Client: My target is purine nucleoside phosphoramidase. The site is mainly a stretch running from a helix through a loop into a strand, and my binder is a nanobody.

Target: MAGEAQDDCLFCKIVAGTIPATIVRETDTTVAFRDINPQAPTHILVIPKAHYKNAAVLGAEAPQLAADVLAETQAVADEEKLESYRTVFNTGSGAGQTVWHAHAHVLGGRGMQWPPG

Starting nanobody: EVQLVESGGGLVQPGGSLRLSCAASGFTISDYTTSWVRQAPGKGLEWIGRISNRGFILYNPSLKSLVTISRDNSKNTLYLQMNSLRAEDTATYYCATVITGKYEPPKMYWGQGTTVTVSS

Structure prediction before any mutation:
């Protein structure tokens, strides 16, 4: 069912605490944790606790939860003392999505360039 | 040295209550996520719940009515309160903490476990 935890989802396991992760923020509806392969001095993933396969589905099916995720990206930036940051959602394998649980990458602590990839 | 020591297990009658403790040393327990997990004889691990380093508690839905997790930061100790115990709650109970730095991979540390036997 949409929004229900999935047994084979790594991020659902991180939410449950059955796989180790560095949780940096949590709310009733979201978890933020450090990426294990950081691409910037700050690289944190912000995810809904509920399982949706990507940001587009999240926004369509749970718009308030999508807003919660976006609000938490700013809260993460504040705690990390970032004056500027880039938020990235990857959709589909061609854009580098490898975990099918909606997640926002928060990247900061260095200059961000174009092209983005 | 990072250590977790569970205590408070023992023999209890069906319908009884028991409070387990998980005493942490070598780190501040409230800085990290700590979970309770159990393993019944001959069974796999069953997740009970966790308190995150941000203080949010999440429970296994099938156990939520039976258990309460709390933490006493002044004693560096996590608790598992269990009520209305049944024979199927017989298990070894473990706590496990995820410890990590900003730029270091997270690692899970486990206690040795404390055994609860629910039997008449």
């Amino acid at each position: 069912m949409a929004g229900e935890a999935q047994d084979d989802c790594l991020f659902c396991k991180i939410v449950a605490g059955t796989i180790p992760a560095t949780i940096v923020r949590e709310t009733d509806t979201t978890v933020a944790f450090r990426d294990i392969n950081p691409q910037a001095p700050t690289h944190i993933l912000v995810i809904p606790k509920a399982h949706y396969k990507n940001a587009a589905v999240l926004g369509a099916e749970a718009p308030q939860l999508a807003a919660d995720v976006l609000a938490e990206t700013q809260a993460v930036a504040d705690e990390e003392k970032l004056e500027s940051y880039r938020t990235v959602f990857n959709t589909g394998s061609g854009a580098g999505q490898t975990v099918w649980h909606a997640h926002a990458h928060v990247l900061g602590g260095r200059g961000m360039q174009w092209p983005p990839g | 040295e990072v250590q977790l020591v569970e205590s408070g297990g023992g023999l209890v009658q069906p319908g009884g209550s028991l409070r387990l403790s998980c005493a942490a040393s070598g780190f501040t327990i409230s800085d990290y996520t700590t979970s309770w997990v159990r393993q019944a004889p001959g069974k796999g691990l069953e997740w009970i719940g966790r308190i995150s380093n941000r203080g949010f508690i999440l429970y296994n839905p099938s156990l939520k009515s039976l258990v309460t997790i709390s933490r006493d930061n002044s004693k560096n100790t996590l608790y598992l309160q269990m009520n209305s115990l049944r024979a199927e709650d017989t298990a070894t109970y473990y706590c496990a903490t995820v410890i990590t730095g900003k730029y270091e991979p997270p690692k899970m540390y486990w206690g040795q476990g404390t055994t609860v036997t629910v039997s008449s």

Consultant: Every structure and binding effect here comes from computation, not measurement. Numbering is sequential along each chain, with no antibody scheme, and all mutations are in the nanobody.

Client: What are glycine 101 to serine and lysine 107 to asparagine likely to do to binding?

Consultant: Likely enhance it, so this variant becomes the incumbent, our best so far. Both sit in CDR3. Before and after, position 101 has no steady contact and 107 only grazes target Pro20, so contacts don't explain the gain.

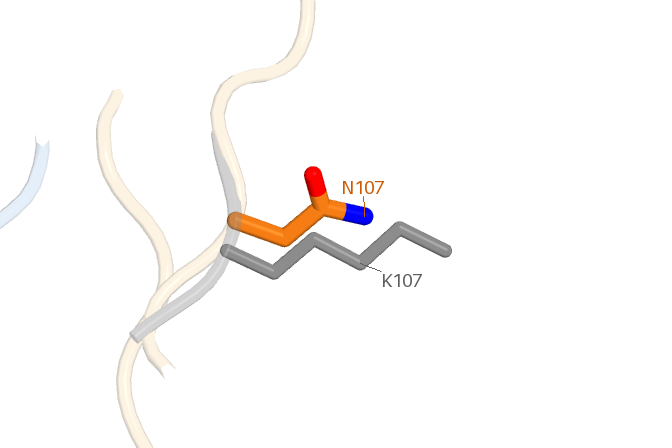
Lysine 107 to asparagine, old side chain gray and new orange, with no target residue (otherwise blue) near enough to draw. Each close-up shows one of several predicted models, with close polar atoms joined by dashes; the text follows the consensus of the predictions, so the two can differ.

Client: Is binding impaired by arginine 50 to tyrosine, arginine 54 to histidine, phenylalanine 56 to tyrosine and methionine 108 to asparagine?

Consultant: Yes, severely, in the prediction. In CDR2, Arg50 and Arg54 form salt bridges with target Glu26 and Glu79 respectively. The variant has no reliable pose. Losing both positive charges is a plausible cause, though no mutation is isolated.

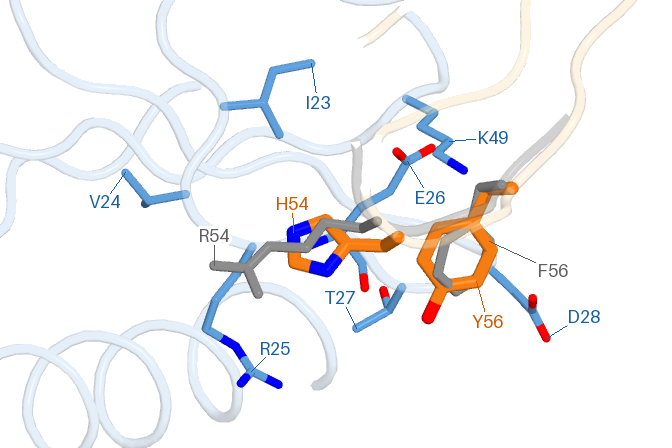
Arginine 54 to histidine and phenylalanine 56 to tyrosine, overlaid on the incumbent's pose by target Arg25 to Asp28.

Client: Briefly, what is the expected effect of leucine 58 to arginine with valine 98 to glycine?

Consultant: They are expected to diminish binding greatly. Binder Leu58 rests against target Val15, and binder Val98 against target Pro20. The new contacts are uncertain, but adding charge at one hydrophobic contact and deleting the side chain at another could spoil both.

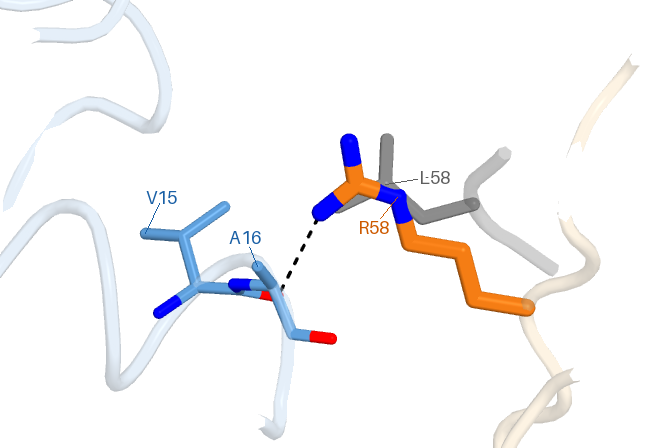
Leucine 58 to arginine, beside target Val15 and Ala16.

Client: What is the net effect of changing arginine 50 to tryptophan and leucine 58 to aspartate?

Consultant: A large predicted loss, with no dependable placement. Besides its salt bridge, binder Arg50 hydrogen-bonds to the backbone of target Val15. Tryptophan cannot supply its charge, and aspartate probably suits that valine's side chain poorly.

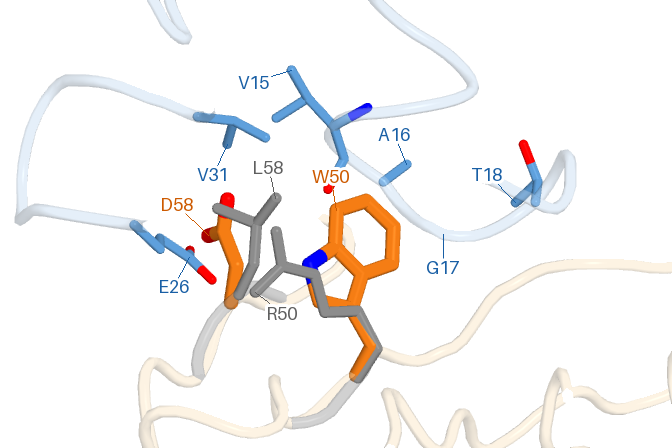
Arginine 50 to tryptophan and leucine 58 to aspartate, overlaid near target Val15 and Glu26.

Client: What's likely with asparagine 53 to tryptophan, threonine 100 to asparagine, proline 106 to phenylalanine and asparagine 107 to tyrosine?

Consultant: Much weaker predicted binding. Binder Asn53 hydrogen-bonds to the backbone of target Ile23, while CDR3's Thr100 and Pro106 cover the target loop from Pro20 to Thr22. Three new aromatic side chains may be hard to accommodate, but no trustworthy pose confirms that.

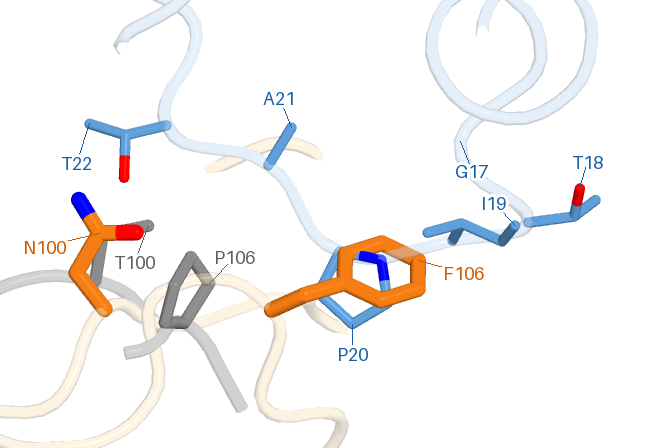
Proline 106 to phenylalanine and threonine 100 to asparagine, overlaid along target Gly17 to Thr22.

Client: Is binding impaired by phenylalanine 56 to glutamine with leucine 58 to proline?

Consultant: Yes, it is predicted to fall sharply, and the pose is unresolved. Binder Phe56 lies across target Glu26, Thr27 and Asp28. Glutamine gives up that flat ring, while proline might distort the binder's backbone near target Val15.

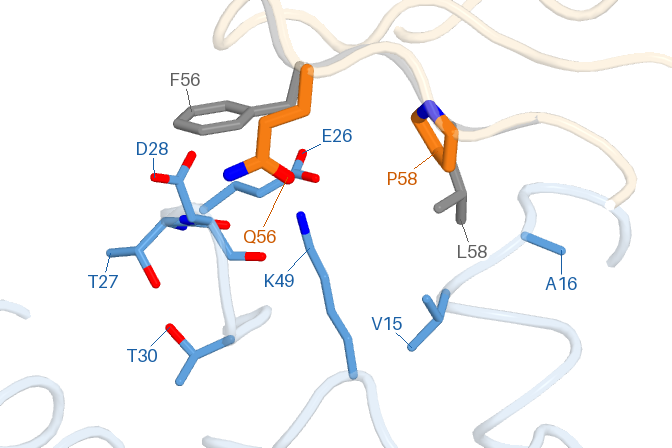
Phenylalanine 56 to glutamine and leucine 58 to proline, overlaid near target Val15 and Glu26 to Asp28.

Client: What should I expect from arginine 50 to glutamine, phenylalanine 56 to histidine, leucine 58 to phenylalanine and asparagine 107 to aspartate?

Consultant: Expect greatly diminished binding. Three CDR2 contacts change together, and neutral glutamine cannot keep the salt bridge to target Glu26. The variant cannot be placed reliably, and the blame cannot be apportioned.

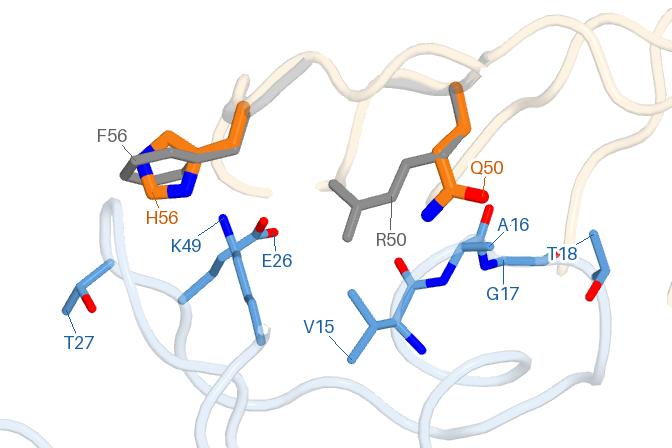
Arginine 50 to glutamine and phenylalanine 56 to histidine, overlaid near target Val15, Glu26 and Thr27.

Client: What is the net effect of proline 106 to alanine alone?

Consultant: A large net loss in modelled binding. Binder Pro106 nestles against target Pro20 and Ala21, whereas the alanine variant finds no convincing pose. In this version of CDR3, the ring may supply packing or hold the loop's shape.

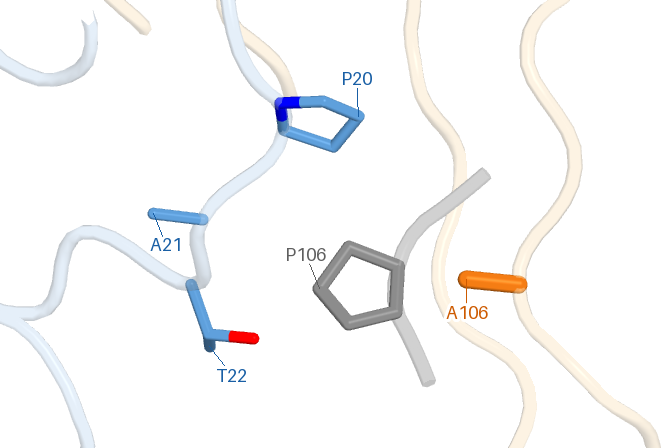
Proline 106 to alanine, overlaid beside target Pro20, Ala21 and Thr22.

Client: What's proline 106 to serine likely to do?

Consultant: Likely diminish binding, though the predicted drop is smaller than with alanine. Serine also removes the ring beside target Pro20. With its placement uncertain, contacts don't explain the difference.

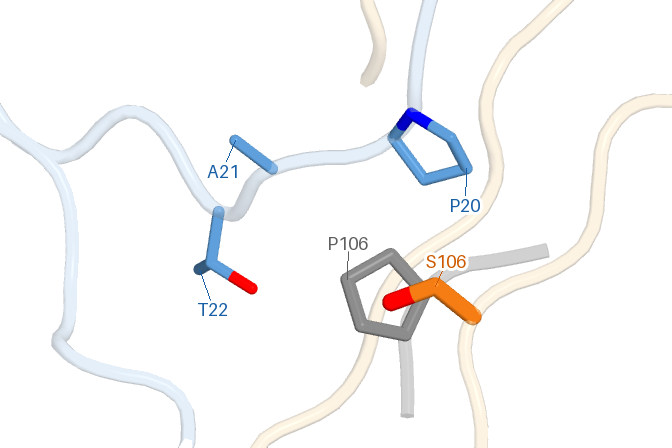
Proline 106 to serine, beside target Pro20, Ala21 and Thr22.

Client: Is binding impaired by serine 52 to threonine with asparagine 53 to leucine?

Consultant: Yes, heavily, as modelled. Binder Ser52 hydrogen-bonds to target Glu26, and binder Asn53 to the target backbone. No clear pose emerges, but leucine's side chain cannot hydrogen-bond, and threonine's extra methyl may displace its hydroxyl.

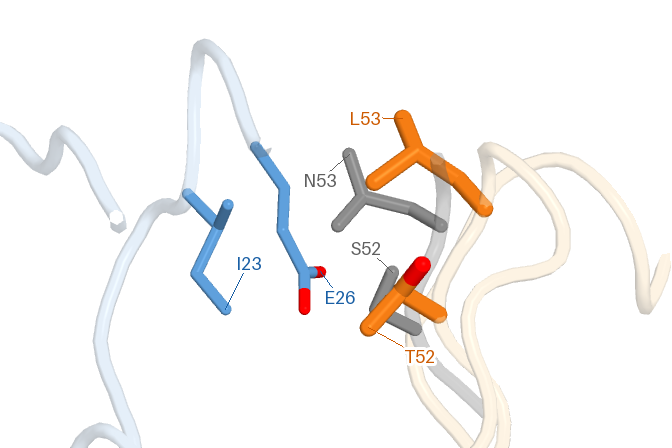
Asparagine 53 to leucine and serine 52 to threonine, overlaid near target Ile23 and Glu26.

Client: For my report, what is the expected effect of phenylalanine 56 to valine?

Consultant: It is expected to diminish binding greatly, leaving the pose in doubt. This single mutation suggests that hydrophobicity is insufficient: short, branched valine probably cannot span target Glu26 to Asp28 as the ring does.

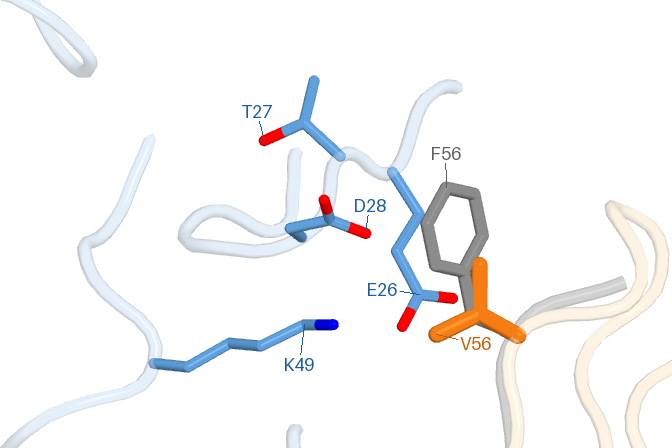
Phenylalanine 56 to valine, overlaid near target Glu26, Thr27, Asp28 and Lys49.

Client: What is the net effect of serine 101 to glycine, tyrosine 103 to serine, proline 106 to alanine and asparagine 107 to lysine?

Consultant: A predicted net loss, without a settled pose. Of these binder residues, only Pro106 has substantial target contact. The loss is milder than with Ala106 alone, hinting that the surrounding loop matters.

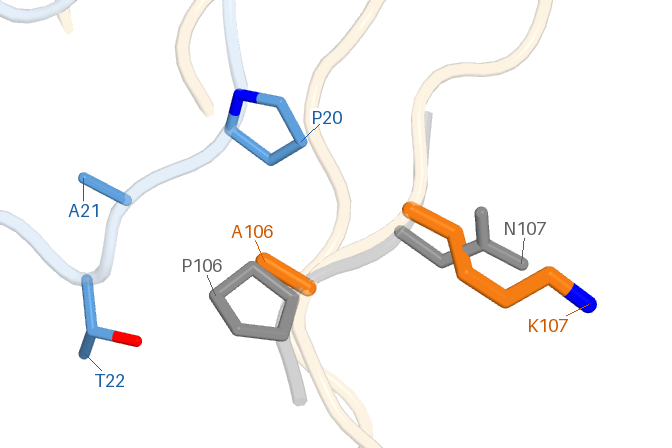
Proline 106 to alanine and asparagine 107 to lysine, beside target Pro20 to Thr22.

Client: What are serine 52 to arginine, threonine 100 to isoleucine, proline 106 to leucine and methionine 108 to aspartate likely to do?

Consultant: Diminish binding steeply, the prediction says. Arginine may be too long for binder Ser52's place against target Glu26, despite its complementary charge. CDR3's packing on target Pro20 to Thr22 may also suffer, though the new arrangement is unclear.

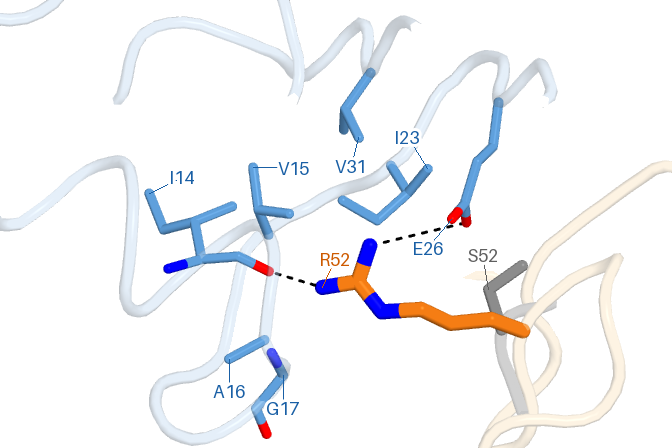
Serine 52 to arginine, near target Val15, Ile23, Glu26 and Val31.

Client: Is binding impaired by threonine 33 to valine, serine 35 to threonine, asparagine 53 to leucine and arginine 54 to aspartate?

Consultant: Yes, computed binding is far weaker, with no secure pose. The two CDR1 residues only brush the target beforehand. Leucine forfeits a hydrogen bond to target Ile23, and aspartate could repel target Glu79 where arginine attracts it.

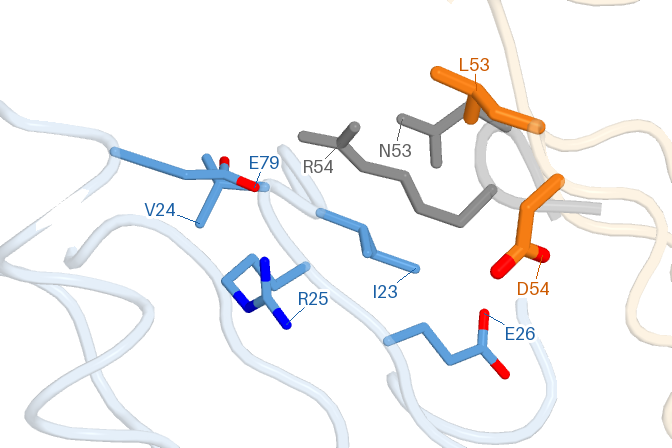
Arginine 54 to aspartate and asparagine 53 to leucine, overlaid near target Ile23, Arg25 and Glu79.

Client: In short, what is expected from threonine 100 to serine?

Consultant: It is expected to enhance binding, and this round gives a new incumbent. Thr100 in the previous incumbent only packs against target Thr22; serine packs and hydrogen-bonds, perhaps because its hydroxyl turns more freely without the methyl. Binder Lys102 also gains a salt bridge to target Glu80 and touches target Arg34, despite their like charges.

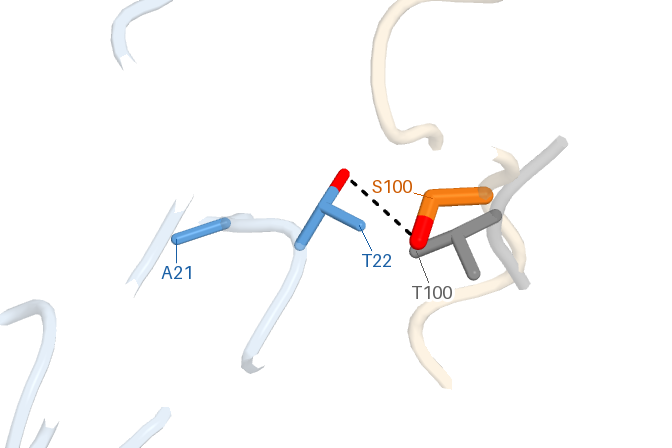
Threonine 100 to serine, beside target Ala21 and Thr22.

Client: What is the net effect of threonine 33 to methionine, valine 98 to isoleucine, proline 106 to alanine and asparagine 107 to lysine?

Consultant: A predicted net gain, and all four are kept. Binder Met33 packs against target Ile23, which threonine only skims, and binder Ile98 reaches target Gly17 as well as Pro20. Binder Ala106 retains contact with target Pro20 and Ala21, while position 107 stays marginal.

Elsewhere, binder Arg50, Leu58 and Met108 gain packing on target Ala16, Lys49 and Thr18 respectively, while binder Asn53 loses its hydrogen bond and Lys102 its salt bridge. Broader packing may offset those losses and make alanine acceptable, but no single mutation can take the credit.

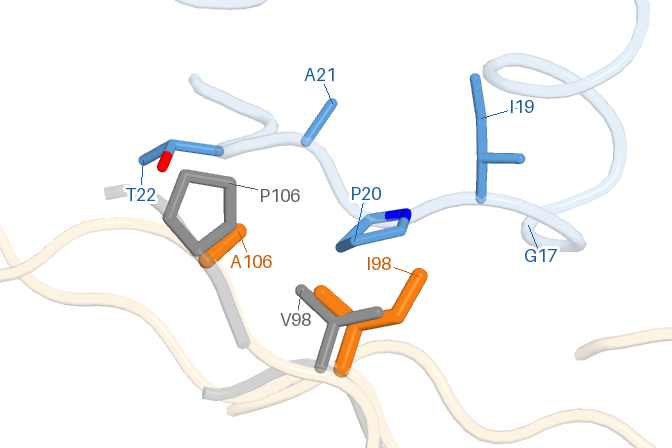
Proline 106 to alanine and valine 98 to isoleucine, near target Gly17, Pro20 and Ala21.

Client: Which design is best overall?

Consultant: That one, carrying Met33, Ile98, Ser100, Ser101 and Ala106, with Lys107 restored. Its predicted binding is far better than the starting nanobody's, with moderate confidence in the interface.

Final nanobody: EVQLVESGGGLVQPGGSLRLSCAASGFTISDYMTSWVRQAPGKGLEWIGRISNRGFILYNPSLKSLVTISRDNSKNTLYLQMNSLRAEDTATYYCATIISSKYEPAKMYWGQGTTVTVSS

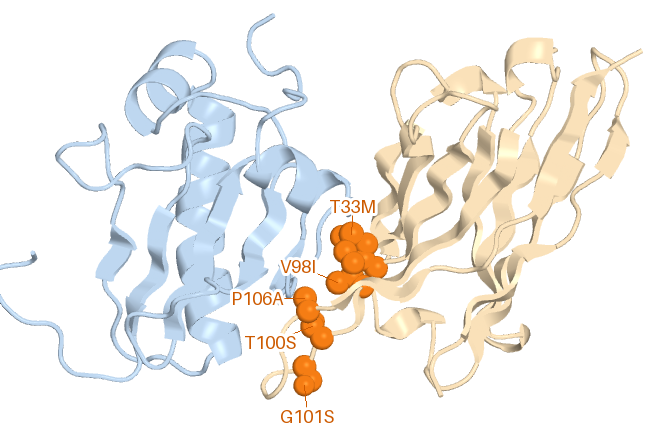
The final complex, target pale blue and binder pale orange, with side chains that differ from the start as orange spheres.

Client: So what does this target want from a binder?

Consultant: The predictions favor arginines at 50 and 54 facing target Glu26 and Glu79, a small hydroxyl at 52, phenylalanine at 56 and leucine at 58 against target Val15. Of these, only Phe56 is tested alone. Framework Trp47, never varied, adds contacts with target Ala16 and Thr18.

Along the target loop, they favor serine at 100 for hydrogen bonding to target Thr22, and hydrophobic side chains at 33, 98 and 108. Position 106 depends on context: proline beats alanine or serine as single swaps, yet alanine fits the final combination. They argue against removing CDR2's positive charges, shrinking its phenylalanine, charging hydrophobic contacts or adding bulk at 52 and 106.